The surface this nanobody covers is a helical face of FliE, a protein of the bacterial flagellar basal body. It mixes greasy side chains with several acidic ones and an arginine, and the binder meets it with both its CDR loops and its framework. Every structure and binding outcome here is a computed prediction, with no experiment behind it.

The target: MGMSAKKSAQTQGKTTEAPGESFAKSMDDAISKVNEMQKTADQKIEDLATGKSSNLHETMIAVEKADIALRLMVQVRNKMIDAYQEVMKMQV

The starting nanobody: QVQLVETGGGLVQPGGSLRLSCTASGFTIEGRIATWYRQAPGKQRELVAVISRSGNGTNYTDSVRGRFTISRDNTKNMVYLQMNSLKPEDTAVYYCNVGAIDSWGQGTQVTVSS

The predicted pose of the binder on its target:
Amino acid sequence: MGMSAKKSAQTQGKTTEAPGESFAKSMDDAISKVNEMQKTADQKIEDLATGKSSNLHETMIAVEKADIALRLMVQVRNKMIDAYQEVMKMQV
Amino acid sequence: QVQLVETGGGLVQPGGSLRLSCTASGFTIEGRIATWYRQAPGKQRELVAVISRSGNGTNYTDSVRGRFTISRDNTKNMVYLQMNSLKPEDTAVYYCNVGAIDSWGQGTQVTVSS
């Protein structure tokens, strides 16, 4: 019975990013995704100017999506910071 | 330190014009899209205009197309909205936004009334 659990528990090398470091990396990834959405919206606006696109509503939707994603990411970031601070207060 | 400050709002009669300004501080607007939103009482905030980071591309919501013009001056770190042929339905608080910046200013009130 303990053979599978014990073998898994002895595995090393992937278990061990500190929670703060994993959180920071996850937030960096989310920020990068939001920046990519902003670049996509920018390219769609440029394509209107150069005549590569005539889709006015698609372009406005892309701008709105990028802005909503930023606002949502900030809300998640702030809630996670609040949760981290609550944990730090409880342990100290 | 990151701040957006909207100015240029006021009370104007129907058919009048206003020019709104957005001053950015703590960061540069160069390399970022810029937008204007507005929020009328009891309504959701709506996107009004967008300008590409180069300044060559613009787009507008249908209700303001042909009346409003967005522009930017990267050397002054400013974004503008020229509003012509104003109507009572344009009454709102206007906010600028710059891409990937988590900040709203206080906005500037535009009131179109006789």
């Amino acid at each position: 019975m303990g053979m599978s659990a014990k073998k898994s528990a002895q595995t090393q090398g992937k278990t061990t990013e500190a929670p703060g470091e994993s959180f920071a990396k996850s937030m960096d990834d989310a920020i990068s995704k939001v920046n990519e959405m902003q670049k996509t919206a920018d390219q769609k606006i440029e394509d209107l100017a150069t005549g590569k696109s005539s889709n006015l509503h698609e372009t406005m939707i892309a701008v709105e999506k990028a802005d909503i994603a930023l606002r949502l990411m900030v809300q998640v970031r702030n809630k996670m910071i609040d949760a981290y601070q609550e944990v730090m207060k409880m342990q100290v | 330190q990151v701040q957006l400050v909207e100015t240029g709002g006021g009370l104007v009669q129907p058919g009048g014009s206003l020019r709104l300004s957005c001053t950015a501080s703590g960061f540069t607007i160069e390399g970022r899209i810029a937008t204007w939103y507005r929020q009328a009482p009891g309504k959701q905030r709506e996107l009004v205009a967008v300008i590409s980071r180069s300044g060559n591309g613009t787009n507008y919501t249908d209700s303001v197309r042909g009346r409003f013009t967005i522009s930017r001056d990267n050397t002054k770190n400013m974004v503008y909205l020229q509003m012509n042929s104003l109507k009572p339905e344009d009454t709102a608080v206007y906010y600028c936004n710059v891409g990937a910046i988590d900040s709203w200013g206080q906005g500037t009130q535009v009131t179109v009334s006789s």

Numbering runs sequentially along each chain, without an antibody scheme. At the start, the binder's CDR2 lies against target D42, I45 and E46, and framework L47 rests on target M60, V63 and E64. Binder Y37 and N97 hydrogen bond to target D67, while CDR3 reaches target R71 and V74.

## Leucine at 53

Predicted affinity after R53->L stands below that of the starting design. In CDR2, R53 lies against target D42, forming both a salt bridge and a backbone hydrogen bond with it. Leucine has no charge to offer that aspartate, which may be why this variant finds no reliable pose.

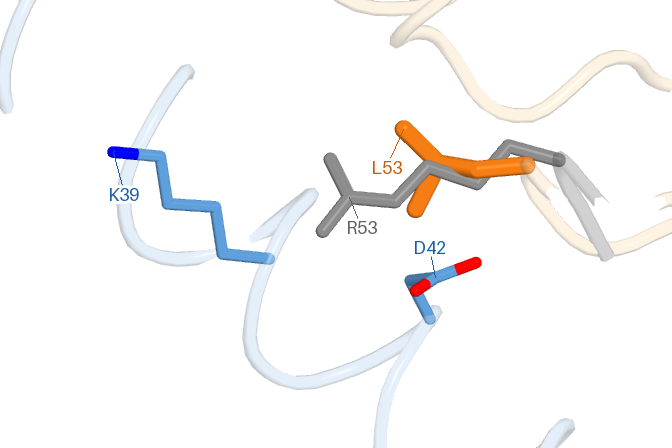
R53->L near target K39 and D42, with the old side chain in gray, the new one in orange and target residues in blue. Throughout, dashed lines are the polar contacts of just the one model drawn; the text counts only contacts that most of the models share.

## Lysine at 52

With S52->K, predicted binding drops sharply. This CDR2 serine sits against target I45 and E46 and hydrogen bonds to the glutamate. A positive charge might seem a good partner for E46, but the variant cannot be placed with confidence, suggesting that lysine is too long for the space.

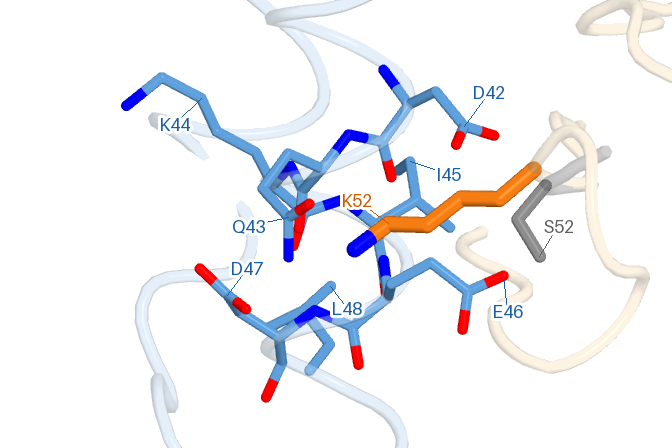
S52->K overlaid on the earlier pose, among target residues including D42, I45 and E46.

## Threonine at 54

Given S54->T, the variant is expected to roughly equal the starting design in binding. S54, also in CDR2, hydrogen bonds to target E46, whereas threonine makes no lasting contact. Binder I33 picks up target I45, while D62, N97 and W104 lose contacts with target H57, D67 and R71, respectively. The serine's bond appears dispensable, and the starting design stays in place.

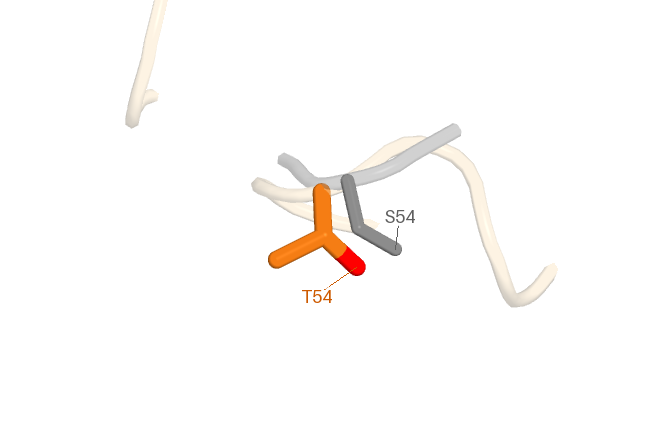
S54->T with the old binder overlaid on the new pose, and no target residue near enough to draw.

## Isoleucine at 57

Modelled affinity after G57->I falls far below that of the starting design. This CDR2 glycine only grazes target I45, E46 and A49, and isoleucine leaves the complex without a dependable pose. A branched side chain may crowd the helix, or the loop may need a backbone shape that glycine adopts more easily.

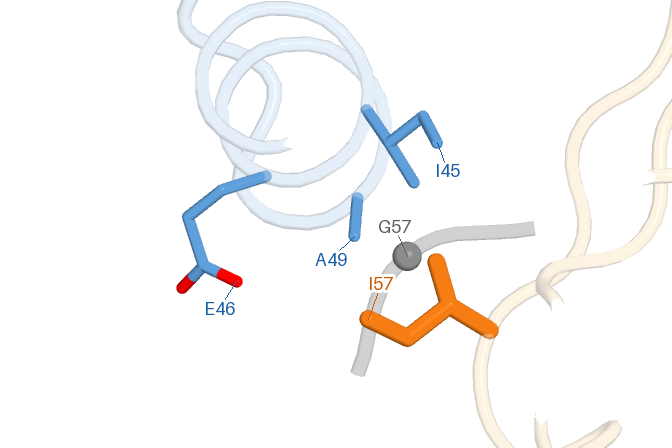
G57->I beside target I45, E46 and A49.

## Tyrosine at 33

For I33->Y, computed binding goes down steeply. I33 in CDR1 rests against target D42, a nonpolar side chain beside a charged one. Tyrosine brings a hydroxyl, but on a broad, rigid ring that plausibly fits poorly here, and no convincing pose emerges.

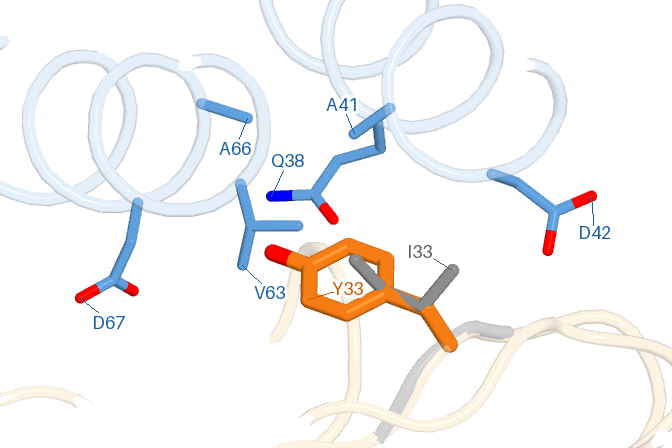
I33->Y overlaid on the earlier pose, near target Q38, D42, V63 and D67.

## Histidine at 99

The G99->H variant is expected to fall well short of the starting design. G99 in CDR3 makes only glancing contact with target Q38. With histidine there, the binder has no settled placement, perhaps because the ring takes up room or reshapes the loop.

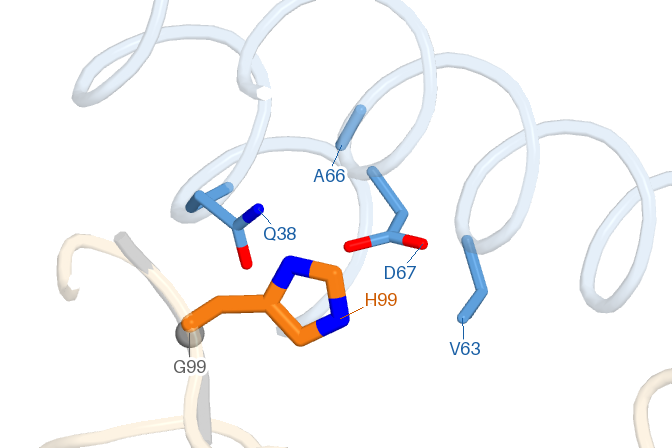
G99->H overlaid on the earlier pose, near target Q38, V63, A66 and D67.

## Phenylalanine at 53

Predicted affinity after R53->F lies far beneath that of the starting design. Like leucine, phenylalanine cannot supply the salt bridge to target D42, and the pose again becomes uncertain. Two hydrophobic replacements now suggest that this CDR2 position is valued for its charge.

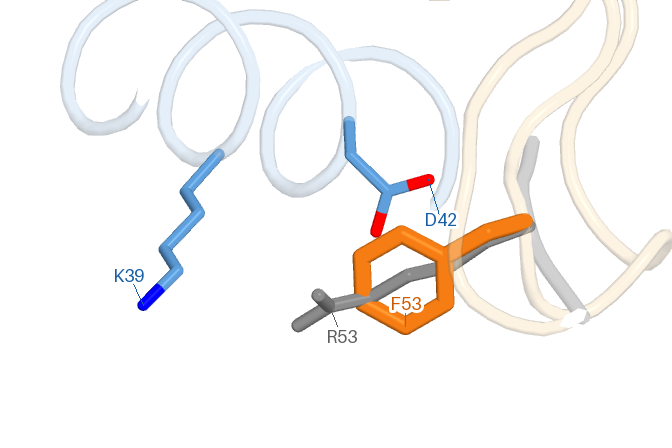
R53->F overlaid on the earlier pose, beside target K39 and D42.

## Serine at 99

With G99->S, modelled binding declines heavily. Even this small side chain, in place of a glycine that merely brushes target Q38, yields no trustworthy pose. So slight a contact does not explain the loss. Since histidine and serine both fare badly, CDR3 may depend on glycine's backbone freedom.

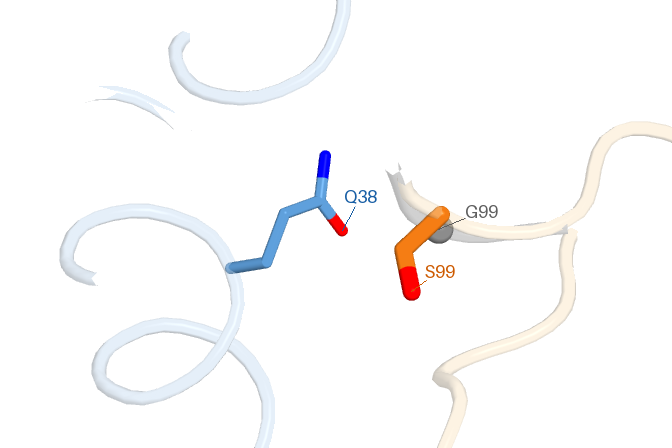
G99->S overlaid on the earlier pose, next to target Q38.

## Leucine at 52

Given S52->L, the variant is predicted to fall short of the starting design. Leucine might suit target I45, but it cannot reproduce the serine's hydrogen bond to target E46, and no firm pose results. It shares extra bulk with lysine, making crowding a likely common cause.

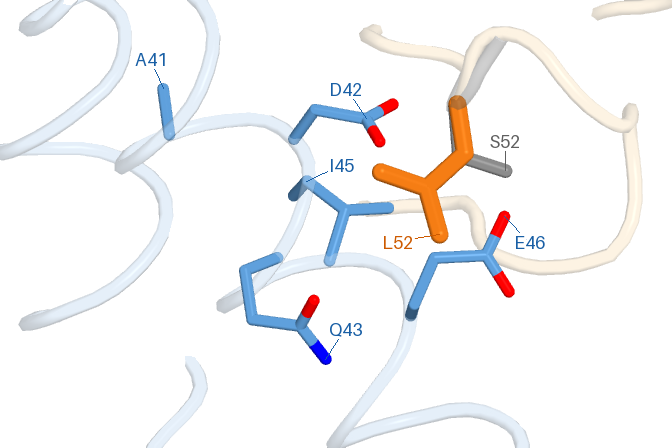
S52->L overlaid on the earlier pose, near target D42, I45 and E46.

## Histidine at 56

Computed affinity after N56->H stands about level with that of the starting design. Asparagine and histidine alike just skim target E46 and A49. This CDR2 position seems to lie at the rim of the interface, where a ring fits without adding anything, and the replacement is not kept.

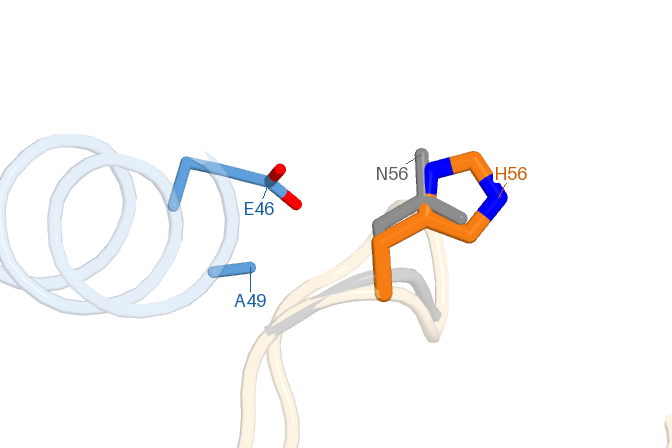
N56->H alongside target E46 and A49.

## Leucine at 100

For A100->L, predicted binding stays about where it is. The CDR3 alanine lightly touches target N35, Q38 and L70, while leucine settles against target Q38 and D42. The binder also takes a different pose, so these contacts are not simply added to the old interface. The starting design remains the best design so far.

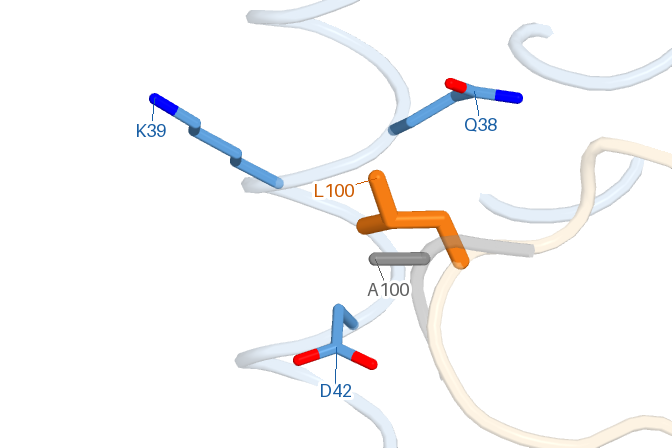
A100->L with the old binder overlaid on the new pose, near target Q38, K39 and D42.

## Serine at 35

The T35->S variant is expected to surpass the starting design in binding. The CDR1 threonine grazes target V63, and the serine grazes target D67 instead. The larger changes are elsewhere: binder I33 gains packing on target A41 and I45, and V50 on target M60, although W104 loses target R71.

Removing a methyl group may let the neighboring residues settle closer to the target. The replacement is carried forward, and this becomes the best design so far.

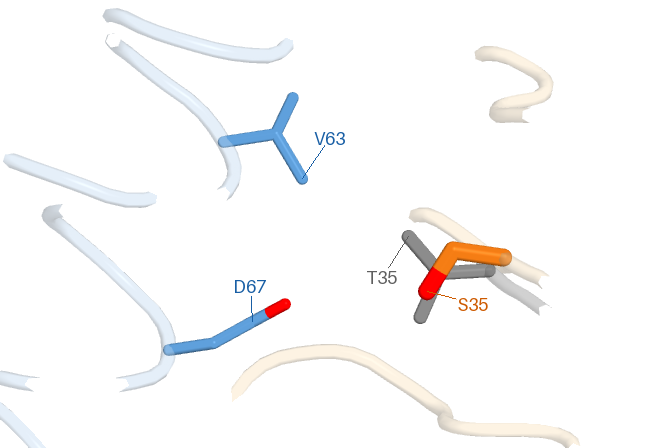
T35->S near target V63 and D67.

## Arginine at 52

Modelled affinity after S52->R sits far below that of the best design so far. Arginine replaces the serine tucked against target I45 and E46, and the pose is again unresolved. All three larger side chains tried here weaken predicted binding, charged or not, which points to a shortage of room.

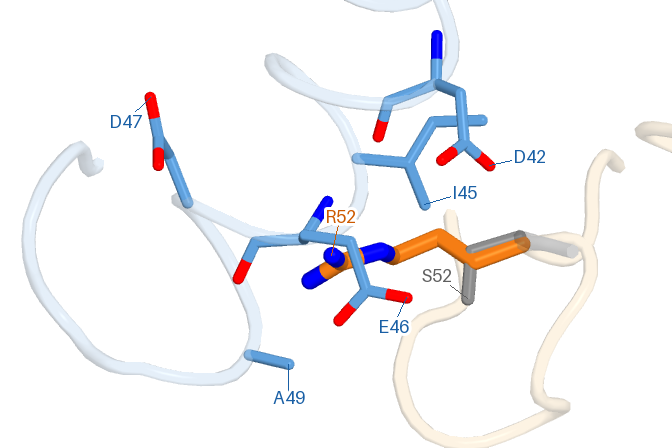
S52->R overlaid on the earlier pose, near target D42, I45, E46 and A49.

## Arginine at 33

With I33->R, predicted binding rises above that of the best design so far. The isoleucine packs against target A41, D42 and I45. Arginine forms salt bridges with both target D42 and D67, hydrogen bonds to target Q38, and lies along target I45 and V63. Its flexible stem and charged tip seem to match this greasy and acidic patch in a way tyrosine cannot.

Binder S35 now hydrogen bonds to target D67, and the backbone of I101 to target R71. In exchange, V50 and S52 lose packing on target M60 and E46, respectively, and R53 loses its backbone bond to target D42. The new best design so far carries both T35->S and I33->R.

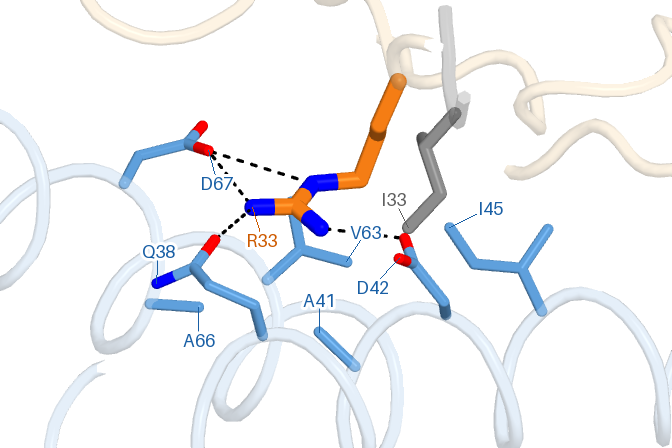
I33->R among target residues including Q38, D42, I45, V63 and D67.

## Aspartate at 57

Given G57->D, the variant is expected to trail the best design so far by a wide margin. Where glycine brushes target I45 and A49, aspartate presses on A49. Binder R33 loses target V63, and N59 loses its hydrogen bond to the backbone of target L56. Charge repulsion from target E46 may contribute, but isoleucine also fares badly, so the simpler reading is that this position has little tolerance for a side chain.

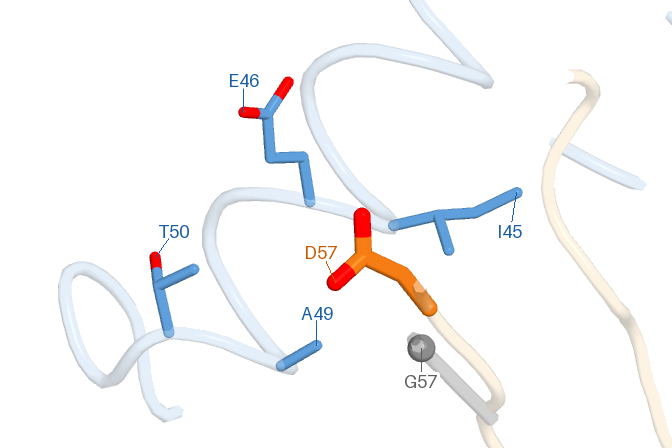
G57->D beside target I45, E46, A49 and T50.

## Glutamate at 35

Computed affinity after S35->E stands far below that of the best design so far. The serine hydrogen bonds to target D67, and glutamate gives no credible pose. It probably brings both excess length and a repelling charge to that aspartate. Of the three residues seen here, the smallest does best.

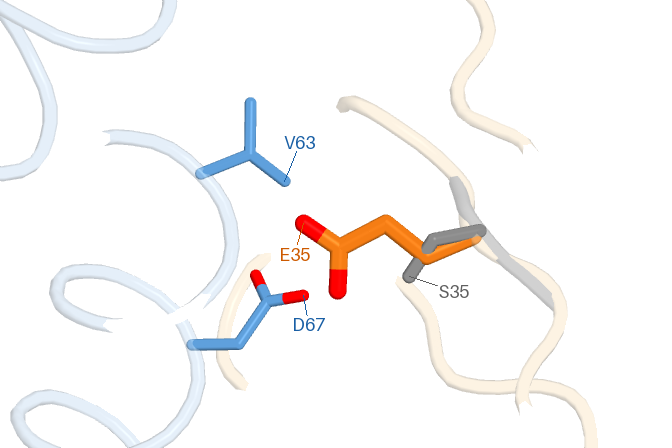
S35->E overlaid on the earlier pose, near target V63 and D67.

## What this target wants

The best design overall combines T35->S and I33->R, both in CDR1. It is predicted to bind far better than the start, though its modelled interface is only moderately certain.

Its sequence: QVQLVETGGGLVQPGGSLRLSCTASGFTIEGRRASWYRQAPGKQRELVAVISRSGNGTNYTDSVRGRFTISRDNTKNMVYLQMNSLKPEDTAVYYCNVGAIDSWGQGTQVTVSS

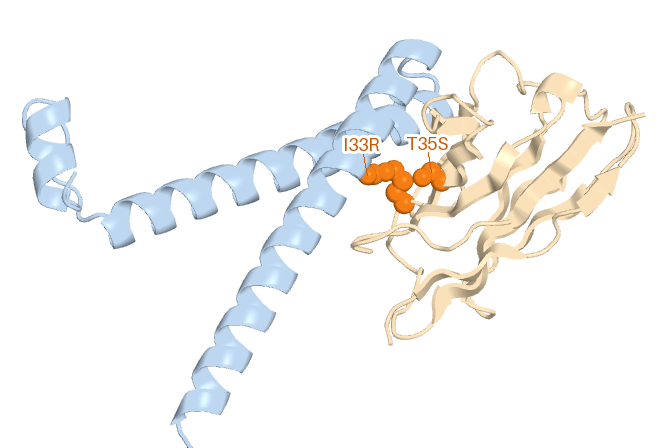
The whole final complex, with the target in pale blue, the binder in pale orange and the side chains from I33->R and T35->S as orange spheres.

The predictions favor positive charge aimed at the target's two aspartates. Binder R33 spans D42 and D67, and R53 adds another salt bridge to D42. A small hydroxyl-bearing residue at binder position 35 joins Y37 and N97 in hydrogen bonding to target D67. Arginine at 33 is tested only with S35 present, so its benefit may depend on that neighbor.

Around this polar center, binder L47 and V50 cover a nonpolar strip that includes target I45, M60 and V63, while N59 and R65 lie against target L56. CDR3 engages target R71, V74, Q75 and N78, partly through its backbone. Apart from the loop's positions 99 and 100, these regions are not varied, so their importance is inferred from contacts alone.

The predictions also favor keeping serine at binder position 52 and glycine at 57 and 99, while 54, 56 and 100 each accept one replacement without gain. They weigh against hydrophobic residues at 53, tyrosine at 33, and acidic side chains at 35 or 57. Even positive charge appears to help only where there is room for it: arginine is favored at 33 and 53, and strongly disfavored at 52.